Client: The target is the DUF1508 domain-containing protein: MINTDDTLRCTQGNDFYTEGKIYKVGRIVNNKHFQILTDNNTDHWYATLDDKGIYVSFDSEVADTKRACFEKINELSNDC
The starting nanobody, numbered sequentially, is: EVQLLESGGGLVQPGGSLRLSCAASGRPVSELILAWFRQAPGKERELVSEIDDDGDISYADSVKGRFTISRDNSKNTLYLQMNSLKPEDTAVYYCNALLIVGDKIKEYWGQGTLVTVSS

In silico complex, binder last:
């Protein structure tokens, strides 16, 4: 379950998200879609959560960059 | 492909009422997740109310019981009825629409309408 202000680790970066960095969850749209804020919480893109994980994808019309992938910090912290 | 045009803002005394409208084009409002946001001077934009694509409605705690979000599918228009207005409600109000296309979301904004609540 993803909630506003949760933190996610970027596992695959792109022009907007840097691999290894921590990002904050913003607006929750539904159980599948939510915002991930960018650096300094200045902007956002909408992520999808499904059986492929947590990722942000783009239309080429909006941005010419690859998708970014994320994982929950709480799950990673528990594994350590 | 979705365009949003807000109207209905203005100057109103505390305790007064206003109804904001957001006329949509390009897609039926029944296919959109629709919301009202507001931004007061010097503050971050905040979610006020939302109707999702299943018709479920939510409100920010600060407006519950005073504001009512609705939509009219035949006029392709989103509304915000604002009652018992307070000076803290002063802000530019924005219409927001999300369109889910496959595994992606497209986000659309209107230009905003100013609401000033002042004695």

Consultant: The structures are computed rather than measured, and every effect on binding is a judgment drawn from how a model rates the interface.

Client: What does Glu107Asp do in the binder's CDR3?

Consultant: The modelled interface deteriorates, so the starting sequence remains the parent. Glu107 forms a salt bridge with target Arg27 and hydrogen bonds to target His44 and Tyr46. With Asp, the model cannot place the binder reliably. The charge is unchanged, so the shorter side chain probably cannot reach those partners.

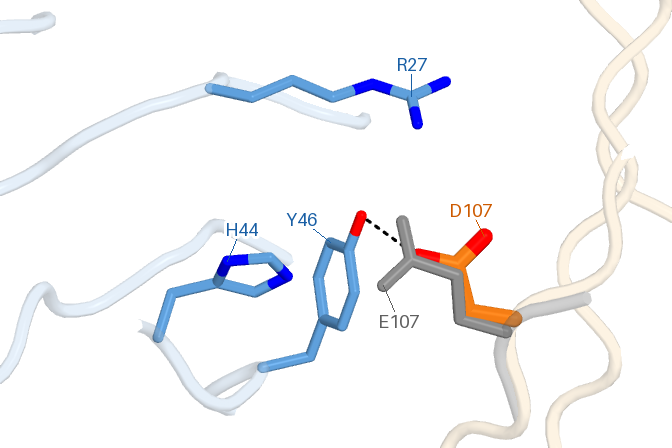
Glu107Asp beside target Arg27, His44 and Tyr46, with the old side chain gray, the new one orange and target residues blue. Each close-up shows one of several predicted models, with close polar atoms joined by dashes; the discussion ignores those that don't recur across predictions.

Client: What about Lys104Ile, also in CDR3?

Consultant: Predicted affinity increases greatly, and this becomes the parent sequence. Both side chains rest against target Ser57, Phe58 and Asp59. Lys makes no salt bridge there, so a compact hydrophobic residue plausibly fits that loop better than a flexible, charged one.

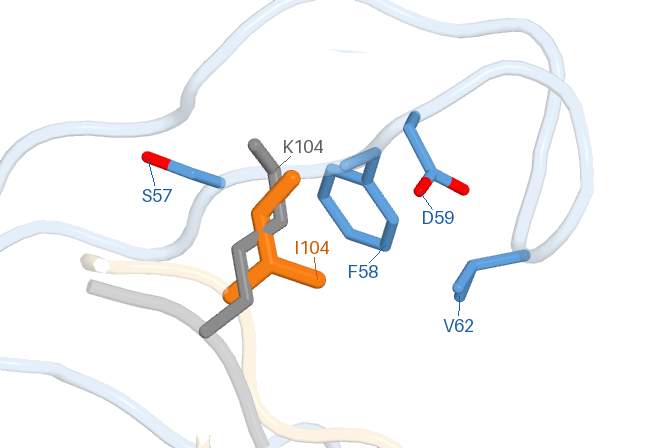
Lys104Ile with target Ser57, Phe58, Asp59 and Val62.

Client: And Leu98Met, Asp103Ile and Lys106Gln together?

Consultant: That design underperforms badly in silico and is dropped. In the parent, Leu98 lies against target Val29 and Tyr46, Asp103 pairs with target Arg67, and Lys106 with target Asp59 and Glu61. No dependable complex emerges after the mutations. Removing those charges may matter, but no single mutation can be blamed.

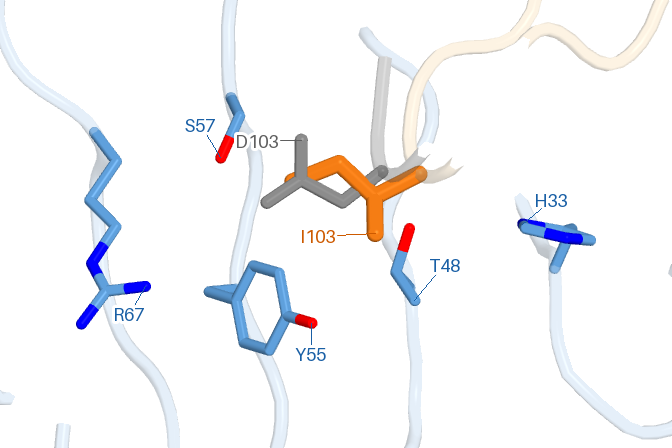
Asp103Ile with target Thr48, Tyr55, Ser57 and Arg67.

Client: How do Ile105Ser and Lys106Asn fare?

Consultant: By the model, the design is far less likely to bind, and its placement is uncertain. Ile105 normally nestles against target His33 and Tyr46. Ser offers those rings little nonpolar surface, while Asn106 cannot form the lysine's salt bridges. Either could contribute.

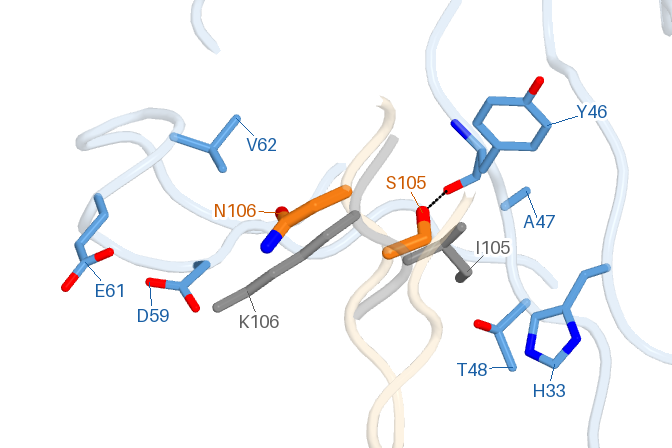
Ile105Ser and Lys106Asn with target His33, Tyr46, Asp59 and Glu61.

Client: What happens with Ile105Val alone?

Consultant: Predicted affinity is essentially unchanged, so the parent stays. Val keeps the contacts with target His33 and Tyr46, and binder Leu98 gains one with target Arg27. A slightly smaller branched hydrophobe seems sufficient here.

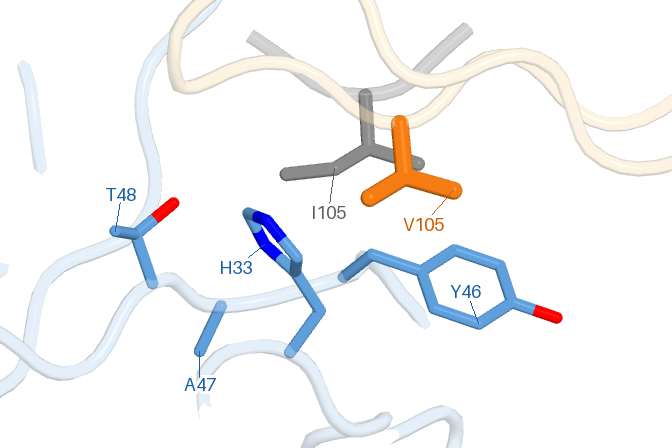
Ile105Val with target His33, Tyr46, Ala47 and Thr48.

Client: And Leu98Trp, Asp103Glu and Glu107Phe?

Consultant: The modelled interface deteriorates sharply. The binder has no trustworthy position, so explanations are tentative. Phe cannot reproduce Glu107's hydrogen bonds to target His44 and Tyr46, Trp may crowd the space Leu98 fills, and Glu lengthens the side chain beside target Tyr55 and Ser57.

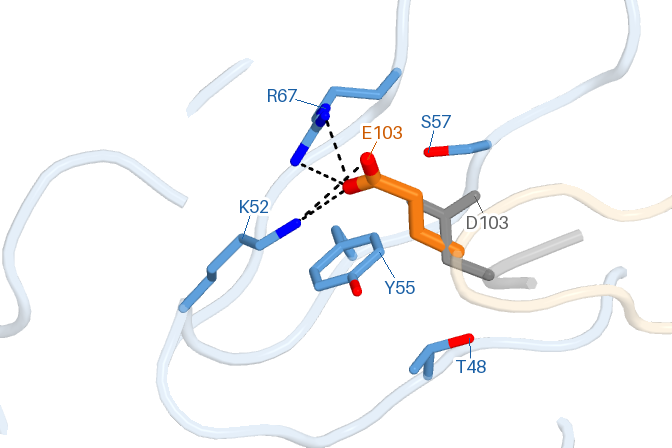
Asp103Glu with target Thr48, Tyr55, Ser57 and Arg67.

Client: What about Asp53Tyr in CDR2 with Ile105Asn?

Consultant: Predicted affinity falls steeply, with no reliable docked arrangement. Asp53 has no consistent target contact, whereas Asn105 puts a polar amide where Ile meets target His33 and Tyr46. That makes position 105 a suspect, though the pair does not isolate it.

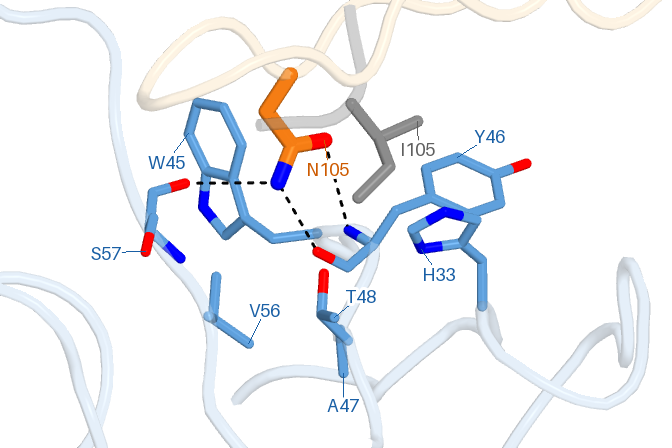
Ile105Asn with target His33, Trp45, Tyr46 and Thr48.

Client: Suppose Ala35Asn in CDR1 accompanies Asp52Asn and Asp53Tyr?

Consultant: It underperforms the parent by a wide margin in silico. Ala35 only grazes target Arg27; Asn35 hydrogen bonds to it, but binder Asn96 loses its own bond to that arginine. Position 52 still makes no lasting contact, and Tyr53 just brushes target Asn30. The new bond may simply displace a better one, although the CDR2 mutations could also be responsible.

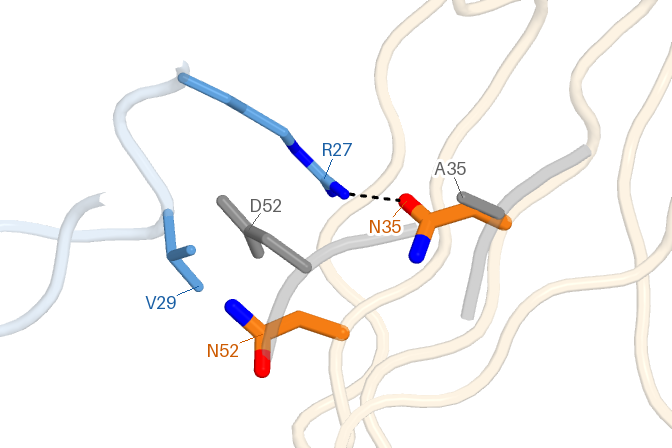
Ala35Asn and Asp52Asn with target Arg27 and Val29.

Client: What does Ile105Pro do?

Consultant: The model finds it much less likely to bind and cannot settle on a complex. Pro restricts the backbone and lacks an amide hydrogen, so it may distort the stretch of CDR3 that meets target His33 and Tyr46.

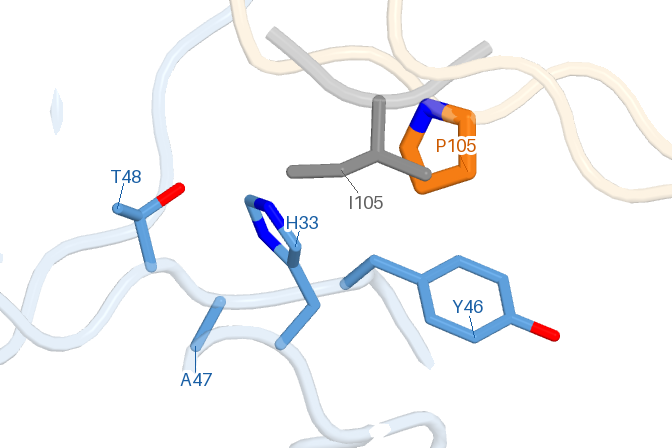
Ile105Pro with target His33, Tyr46, Ala47 and Thr48.

Client: And Asp53Glu combined with Ile105Val?

Consultant: The modelled interface improves, and both mutations enter the parent sequence. Val105 still meets target His33 and Tyr46. Binder Leu98 gains contact with target Arg27, while binder Ile33 loosens from target Val29. Val alone is neutral, which points to Glu53 or the combination, but Glu53 has no steady partner on the target, so the contacts do not explain the gain.

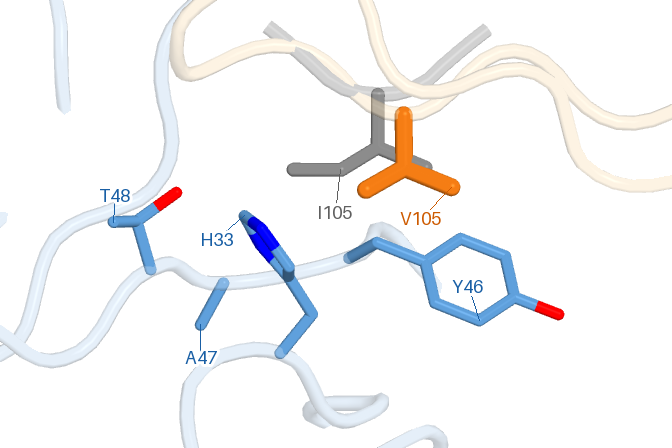
Ile105Val with target His33, Tyr46, Ala47 and Thr48.

Client: How about Lys106Asn with Glu107Gln?

Consultant: Predicted affinity decreases substantially. Asn106 loses the salt bridge to target Asp59 and only skims target Val62. Gln107 holds on to target Tyr46 but gives up the Arg27 salt bridge and His44 hydrogen bond. Binder Asp103 picks up a salt bridge with target Arg67, which apparently cannot compensate.

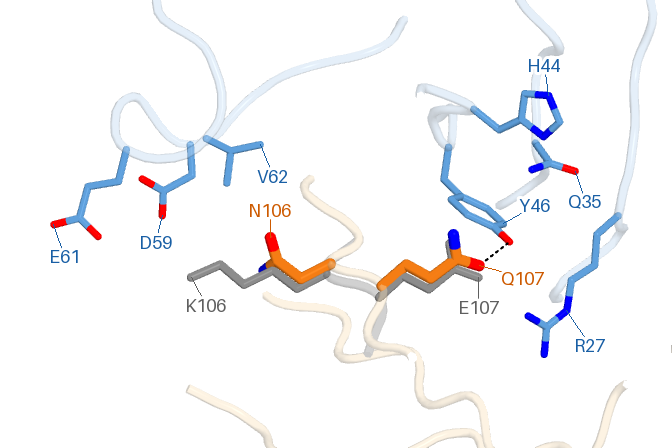
Lys106Asn and Glu107Gln with target Arg27, His44, Tyr46 and Asp59.

Client: And Ile100Leu with Asp103Ala, both in CDR3?

Consultant: In silico, this design strongly underperforms the parent. Leu100 still touches target His33. Ala103 retains the backbone hydrogen bond to target Thr48 and the contact with Tyr55, but loses the packing against Thr48 and the bond to Ser57. Ala may be too small, though Leu's different shape could also matter.

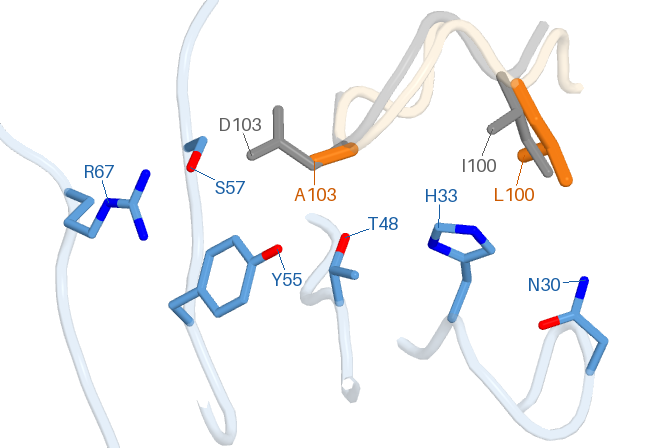
Ile100Leu and Asp103Ala with target His33, Thr48, Tyr55 and Ser57.

Client: What does Lys106Arg change?

Consultant: The design is about as likely to bind, by the model, and is not carried forward. Arg keeps the salt bridge with target Asp59 and adds one with Glu61. Extra charge pairing on this loop seems to bring little, perhaps because water competes for it.

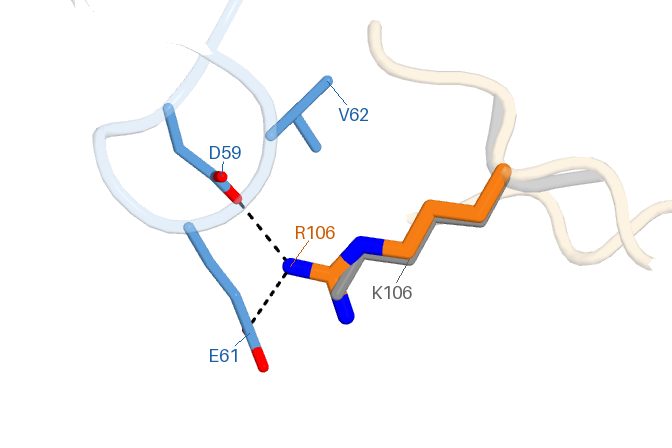
Lys106Arg with target Asp59, Glu61 and Val62.

Client: What about Ile33His in CDR1, with Asp103Asn and Lys106Tyr?

Consultant: This design outperforms the parent in silico and replaces it. Binder His33 sits against target Val29, which Ile only grazes in the parent. Asn103 keeps the contacts with target Thr48 and Tyr55 but drops the Ser57 bond. Tyr106 trades the salt bridge with target Asp59 for a hydrogen bond and lies against Asp59 and Val62. Closer packing may account for the gain, but the credit belongs to the set.

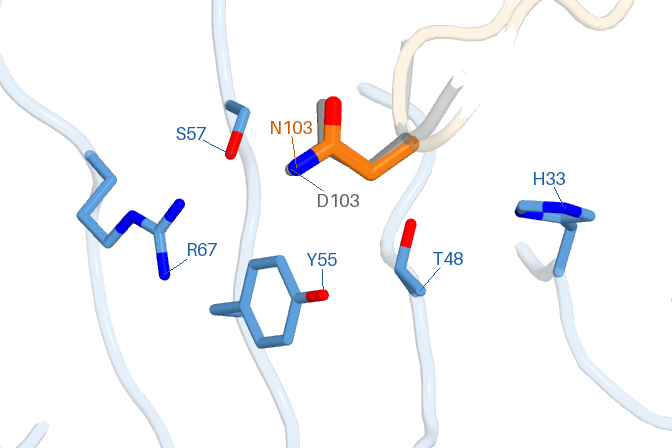
Asp103Asn with target Thr48, Tyr55, Ser57 and Arg67.

Client: And Asn103Trp?

Consultant: The modelled interface deteriorates markedly. Trp preserves the backbone bond to target Thr48 and still meets Tyr55, but no longer fits snugly against Thr48. Its large ring is probably a poor match for this site.

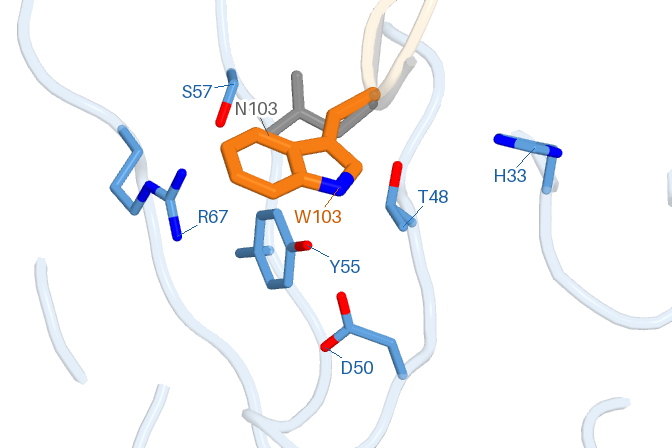
Asn103Trp with target Thr48, Asp50, Tyr55 and Ser57.

Client: What happens with Ala35Glu?

Consultant: Predicted affinity drops sharply. Glu35 forms a salt bridge with target Arg27, but binder Asn96, Leu98 and Glu107 all lose their contacts with that arginine. As with Asn35, a new partner appears to disrupt an existing network.

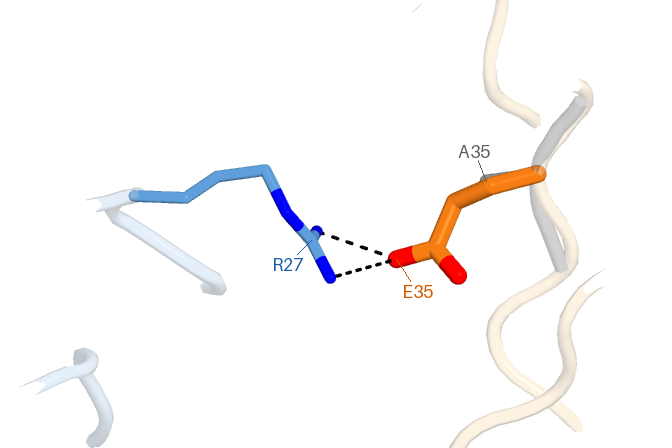
Ala35Glu with target Arg27.

Client: Which design comes out best overall?

Consultant: The one carrying Ile33His, Asp53Glu, Asp103Asn, Lys104Ile, Ile105Val and Lys106Tyr. It far outperforms the start in silico, and its interface is confidently predicted. Its sequence is: EVQLLESGGGLVQPGGSLRLSCAASGRPVSELHLAWFRQAPGKERELVSEIDEDGDISYADSVKGRFTISRDNSKNTLYLQMNSLKPEDTAVYYCNALLIVGNIVYEYWGQGTLVTVSS

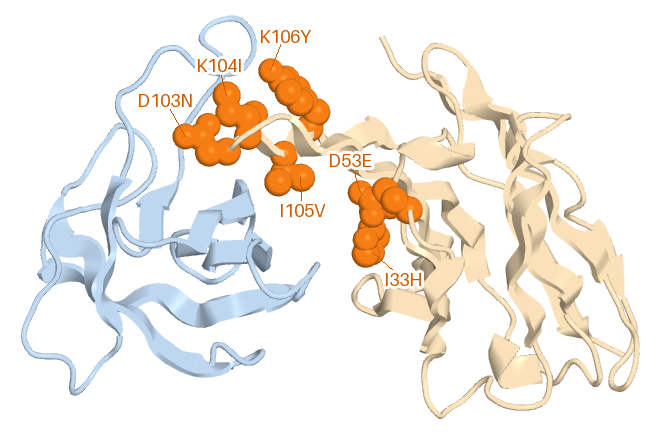
The whole final complex, with the target pale blue, the binder pale orange and side chains that differ from the start as orange spheres.

Client: So what does this target want from a binder?

Consultant: The predictions favor an interface carried mainly by CDR3. Binder position 107 needs glutamate's reach and, probably, its charge to engage target Arg27, His44 and Tyr46. Binder Phe37, Glu50, Asn96 and Leu98 also surround Arg27, and a small Ala35 leaves them undisturbed.

Branched hydrophobes suit the neighboring surfaces: Ile104 against the target's Ser57 to Asp59 loop, and Val or Ile at 105, along with Ile100, against target His33. Binder His33 covers target Val29. Position 103 does best with Asp or Asn beside target Thr48 and Tyr55, and 106 accepts Lys, Arg or Tyr, each able to reach target Asp59.

The predictions argue against shortening Glu107, proline at 105, a bulky ring at 103 and new partners for Arg27 at 35. Small polar residues at 105 or 106 also look unfavorable, though they appear only alongside other mutations.